# Designing a minibinder for an Aspergillus thioesterase domain

How can a small protein grip a surface where acidic and basic side chains crowd around a few nonpolar ones? Charges need partners to repay the water they lose on burial, while nonpolar groups need a close fit. That is the problem posed by this site on a thioesterase domain-containing protein from Aspergillus. Every structure and outcome here is computed, and none comes from a binding measurement.

Target sequence: MGPKSALDASSYQHPDGSEFYRRKIERILRILAKQGYEYDTLSSHPVSFFADQDPWGHVQAPQYTSIATTCVYRLFQSFEEVLGDRLFEDLFRSRGVGVVTNRYSTKIRRPVKYPDLLITGIRIEGVRRDRFFSRIVNWSCAQDAVVSETDCSHVFFHHRSGSPVDLSREEDGWKKLHPVLQERCDASAKKWRAAEPETGSKSMAAKL

Starting binder, with 70 residues and two helices: GLTPEQREEREDLKEMAELALKSLQRAIRVLQRKLKSGKSSDEVIALVIEMIQERLQDFIRYYRKYKALS

Predicted complex (target, then binder):
């Protein structure tokens, strides 16, 4: 038995961590889906006492980016059905068209402490010829609130030239991907407007 | 009969169950592709299996609540 498994056991000291938050998780998933976060990207992250926290007992700023990486991977994985196997493989193999997250910014609204469970999701907020923008949210089960938001820019480029790619001018799967991104962005925006502050509330971003 | 509030809740639960089911189906397809290719590490396979488990749990939870109002 390795030290890592003993630490993992201590991280799950709640008799049923996921069951303890079960009703909250169900409600949070419904809220995020209604706000336009993509269901395929929704995930949970149990806060680790040793792996996630700094010496003062709060989740370190770099850990929010690490948690967000799972959401971004799930989002990119969703492109495979549109691109097909060959073009999807190209994204990760330094040939043809690739994608890079060239900018992201994390806003931490509230410190997070062990024990907690973070519910994470991503939504597409904008689409341009050669890029799309996304927002990643973390919702704390312990605090029952959004605790952080990360805004990302994802740029498509040709590996050989390094030049940005206008997806609408490409062939095959890339040509198909651009309208799919736009559809998902528009669907998200419609849901966001319908769910966002109908009773005098500003957007979550504005309420900080 | 259901109240208007219960009918709205039932429809919302149906929508959530459908979202979870569709997401589960996509995750299963991802697993099938990775197993067929044989190029994925055990860690990547485990992550996809975790996705499948999460979506199945979501579906079961929403479906049971939907049935209770049906």

Each variant is built from, and compared with, the template, meaning the best design so far.

## 1. What do E9->W, D58->M and R61->H do?

Together they are predicted to destabilize the complex. The binder shifts, and position 9 trades a salt bridge with target R30 for a glancing touch on target E26. M58 lies against target L7, giving up the aspartate's hydrogen bond to target Y39. H61 hydrogen-bonds to target E26 but leaves target R22. The lost polar pairings may outweigh the gains, and the template stays.

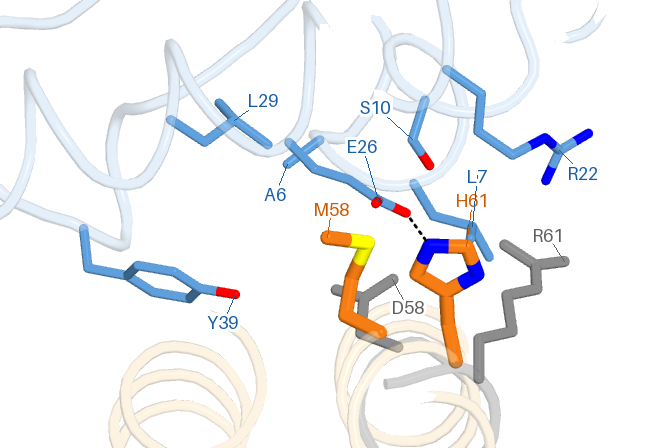
R61->H and D58->M near target L7, R22, E26 and Y39, with the old binder laid onto the new pose, old side chains gray, new ones orange and target residues blue. Only one of the repeated predictions is pictured each time, with dashes for its possible hydrogen bonds; only those that persist from model to model count as bonds in the text.

## 2. How does the binder fare with A20->Y, R33->Y and R61->Y?

This trio is predicted to destabilize the complex greatly, and no reliable pose emerges. In the template, binder A20 sits against target Y39, R33 forms a salt bridge with target E80, and R61 rests on target R22 and E26. Crowding at 20 or the lost charge at 33 could be responsible, but the changes cannot be separated. None is kept.

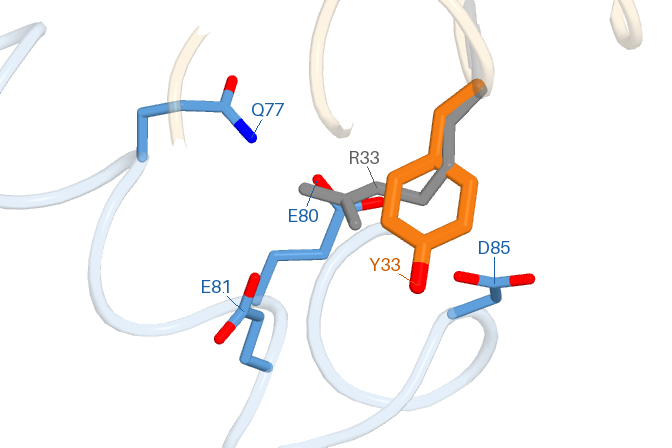
R33->Y near target Q77, E80, E81 and D85, with the variant laid onto the template's pose.

## 3. What follows from L13->F, E15->W and E54->V?

The set is predicted to stabilize the complex and becomes the template. W15 lies against target A33 and K34, where glutamate had no lasting contact. V54 exchanges a salt bridge with target R74 for packing on target S5. F13, like the leucine, only grazes the target.

The pose also shifts: binder M51 reaches target P3, and binder R55 escapes the like charge of target R74 and pairs with target D40. Added packing and reduced repulsion may both contribute.

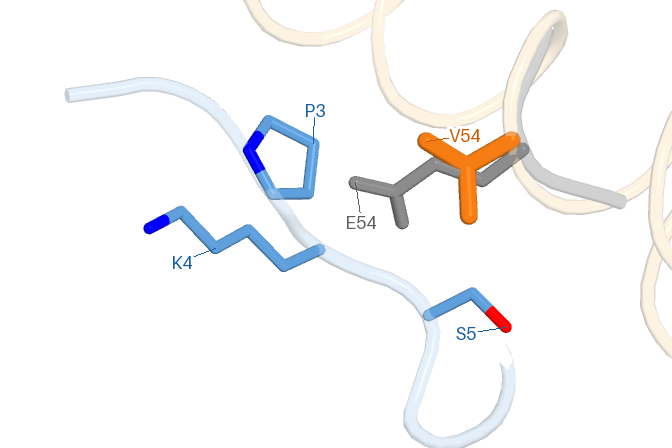
E54->V beside target P3, K4 and S5, with the old binder laid onto the new pose.

## 4. What does R61->Y do on its own?

Alone, it is predicted to stabilize the complex, and it is carried forward. In the template, binder R61 packs on target L7 and pairs with target D8, but sits near the positive target R22. Tyrosine keeps the L7 contact and both packs against and hydrogen-bonds to target E26. A neutral ring with a hydroxyl plausibly suits this mixed patch by avoiding repulsion. The loss in variant 2 therefore probably involved its other changes.

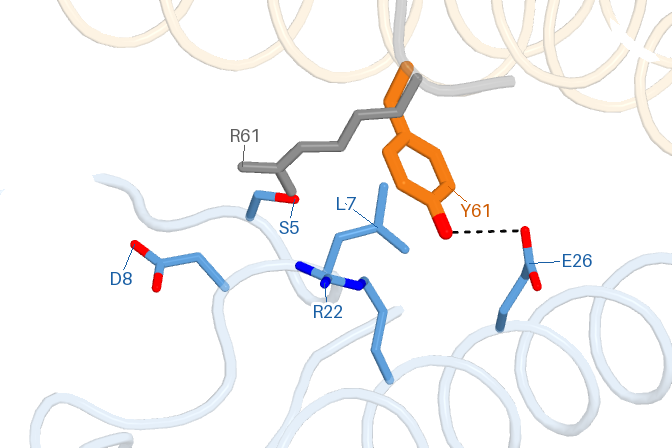
R61->Y among target S5, L7, D8, R22 and E26.

## 5. What is the effect of I45->V, V54->T and R64->E?

Predicted stability is essentially unchanged, so the template stands. Binder positions 45 and 64 make no steady target contact before or after. Valine at 54 packs along target P3, K4 and S5, whereas the similarly shaped threonine keeps S5 and hydrogen-bonds to the P3 backbone. That bond may offset the lost packing.

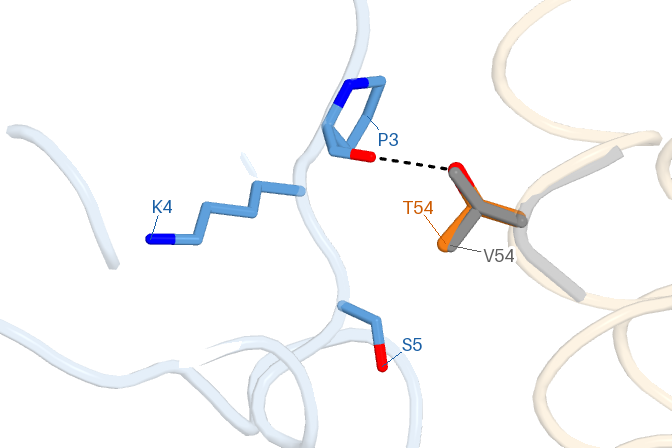
V54->T next to target P3, K4 and S5.

## 6. What comes of W15->F, A27->N and V44->A?

These changes are predicted to stabilize the complex, and all enter the template. F15 retains tryptophan's contacts with target A33 and K34 and adds target K191. Binder positions 27 and 44 stay out of steady contact. Elsewhere, binder D12, F13 and L47 gain packing on target K34, R30 and P3, respectively. The smaller ring may seat the helix better, though indirect effects of the other changes are possible.

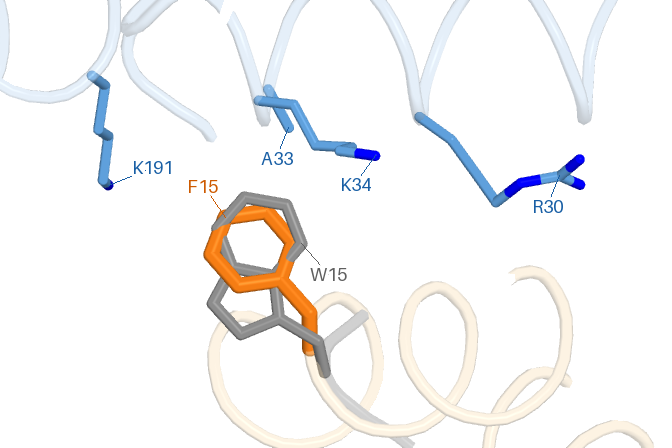
W15->F near target R30, A33, K34 and K191.

## 7. How do R33->A, K34->L and Y61->R affect the complex?

They are predicted to destabilize it severely, leaving the binder's placement uncertain. In the template, binder R33 hydrogen-bonds to the backbone of target E80 and E81 and pairs with target D85, while binder K34 pairs with target E80 and D85. Alanine and leucine can supply none of these bonds. The variant also undoes the favorable tyrosine at 61, so the cost may be shared. It is discarded.

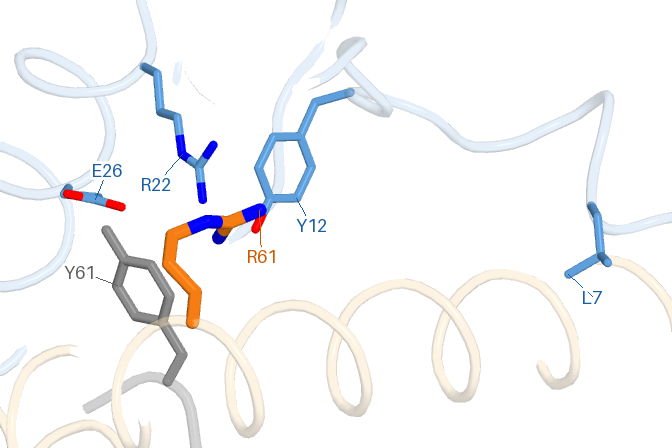
Y61->R near target L7, Y12, R22 and E26.

## 8. What happens with R26->Y, V30->S and R33->W?

The combination is predicted to destabilize the complex and is dropped. Y26 gives up a salt bridge with target D40 for hydrogen bonds to target E80 and the Q77 backbone. S30 also bonds to target E80, but loses valine's packing on target E80 and E81. W33 merely rests on target E81, without arginine's polar network. Neutral hydrogen bonds seem a poor substitute for positive charge at this acidic patch.

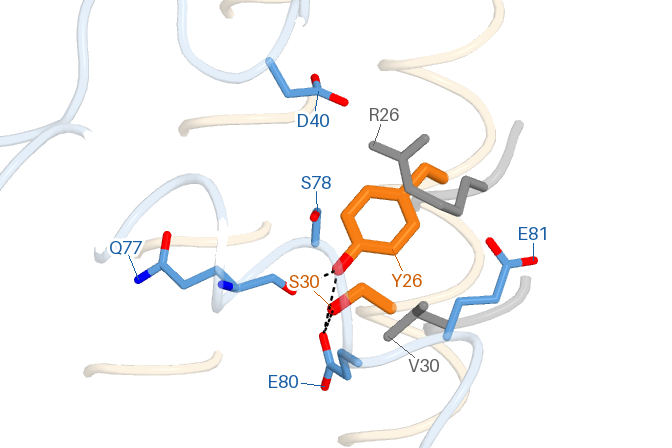
R26->Y and V30->S facing target D40, Q77, S78, E80 and E81.

## 9. Where do M16->V, L19->Y and S40->Y lead?

They are predicted to destabilize the complex sharply, with no trustworthy pose, so the template remains. Binder M16 normally spans target L29, R30, A33 and Y39, and L19 also leans on that tyrosine. Valine may be too short for the first role and tyrosine too bulky for the second. Binder S40, in the loop, only brushes target D85, and its share is unknown.

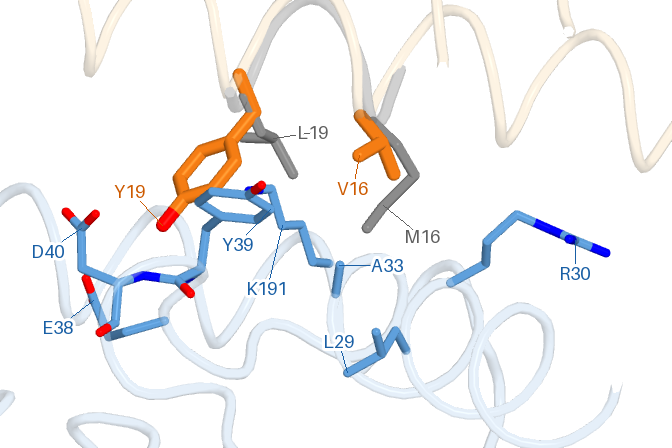
M16->V and L19->Y near target L29, R30, A33 and Y39, with the variant laid onto the template's pose.

## 10. What difference does D12->T make?

This single change is predicted to destabilize the complex and is not kept. Aspartate forms salt bridges with target R30 and K34. Threonine touches both but cannot balance their charge, which suggests that the charge matters here.

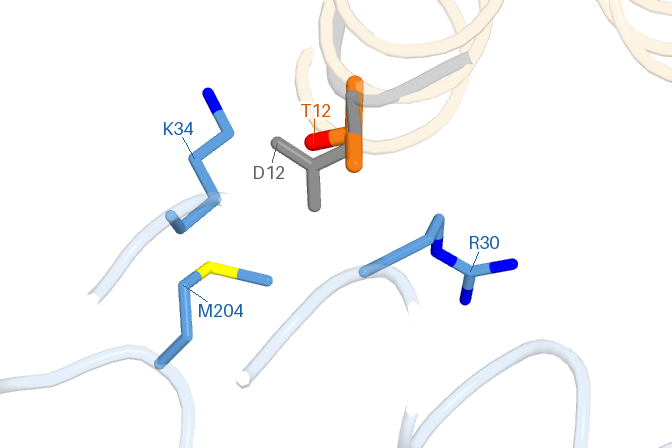
D12->T beside target R30 and K34.

## 11. What about R29->D?

Reversing this charge is predicted to destabilize the complex, so arginine stays. Its salt bridge with target E81 disappears, and aspartate finds no steady partner, as expected for an acid facing an acidic patch. A new hydrogen bond from binder S40 to target D85 apparently cannot compensate.

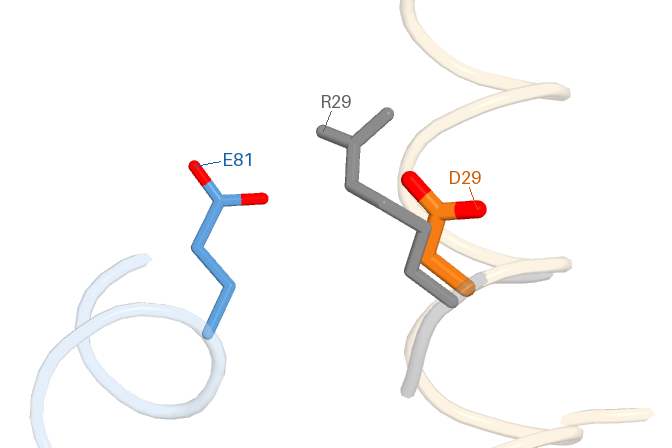
R29->D near target E81.

## 12. What results from S23->G, E50->A and M51->Q?

The changes are predicted to destabilize the complex, and the template holds. Serine packs on target Y39 and hydrogen-bonds to target D40, whereas glycine scarcely reaches D40 and tends to weaken helices. Binder positions 50 and 51 both keep their contact with target P3. Position 23 is thus the likeliest cause, although it is not tested alone.

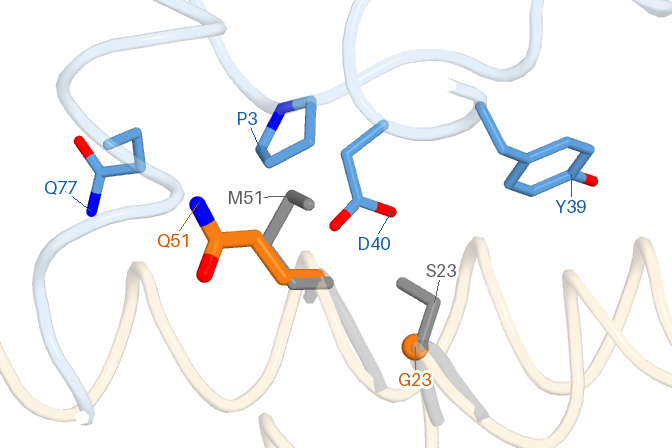
S23->G and M51->Q with target P3, Y39, D40 and Q77.

## 13. How does L47->K compare?

The complex is predicted to be about as stable as before, and leucine is retained. It packs on target P3, while lysine only skims target P3, Y73 and Q77. This contact appears to contribute little.

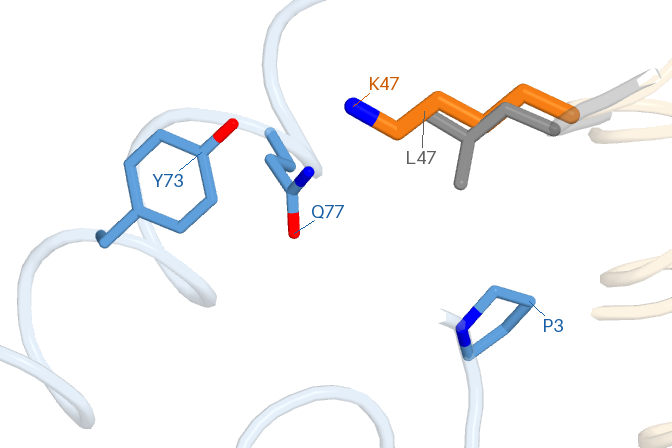
L47->K near target P3, Y73 and Q77.

## 14. What do L19->D, R33->K and R55->D bring?

A large destabilization is predicted, with no dependable pose, and the variant is set aside. Binder L19 and R55 both pack on target Y39 in the template, and R55 pairs with target D40. Aspartates would bring negative charge to that ring and its acidic neighbor. K33 remains positive but lacks arginine's broad hydrogen-bonding group. Any of these could contribute.

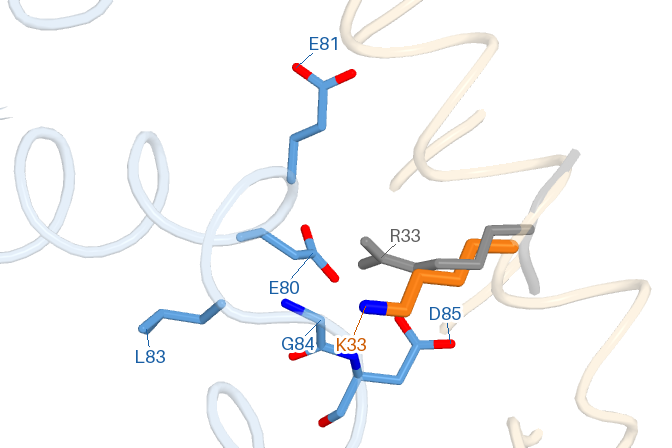
R33->K near target E80, E81, G84 and D85, with the variant laid onto the template's pose.

## 15. How do F15->E, R26->K and V30->I play out?

Predicted stability barely moves, leaving the template in place. K26 preserves the salt bridge with target D40, and I30 still packs on target E80 and E81. E15, however, loses the ring's contacts with target A33, K34 and K191. The contacts do not explain why that costs so little, so a ring at 15 cannot be called essential.

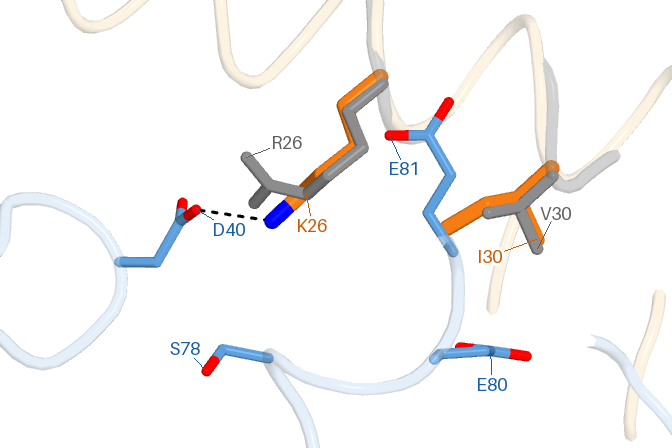
R26->K and V30->I near target D40, S78, E80 and E81.

## The final design

Variant 6 is the best overall and is predicted to form a far more stable complex than the start, with a confidently modelled interface. It carries L13->F, E15->F, A27->N, V44->A, E54->V and R61->Y.

Final sequence: GLTPEQREEREDFKFMAELALKSLQRNIRVLQRKLKSGKSSDEAIALVIEMIQVRLQDFIYYYRKYKALS

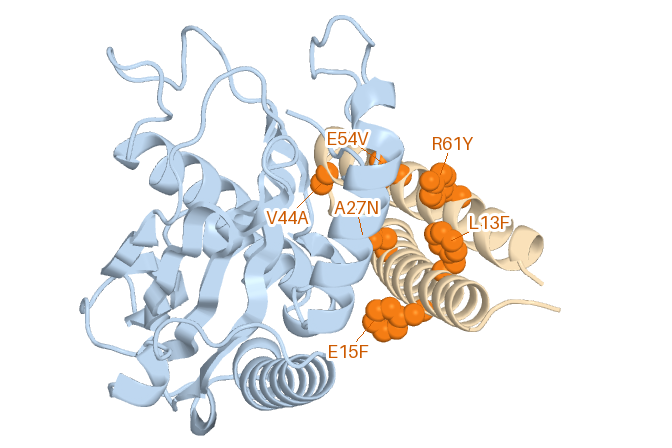
The final complex, with the target pale blue, the binder pale orange and side chains that differ from the start as orange spheres.

## What this target wants

The predictions favor matched charges around a compact nonpolar center. Single changes give the clearest support for an acid at binder position 12 facing target R30 and K34, arginine at 29 facing target E81, and tyrosine at 61 against target L7 and E26.

Grouped changes suggest keeping binder M16, L19, A20 and S23 around target Y39, positive residues at 26 and 55 for target D40, and binder R33 and K34 for the acidic stretch from target E80 to D85. Valine or threonine suits binder position 54, and valine or isoleucine suits 30. Positions 15 and 47 appear more forgiving.

The predictions argue against stripping or reversing the charges at binder positions 12 and 29 and, less certainly, against replacing binder R33 or placing bulky rings or acids beside target Y39.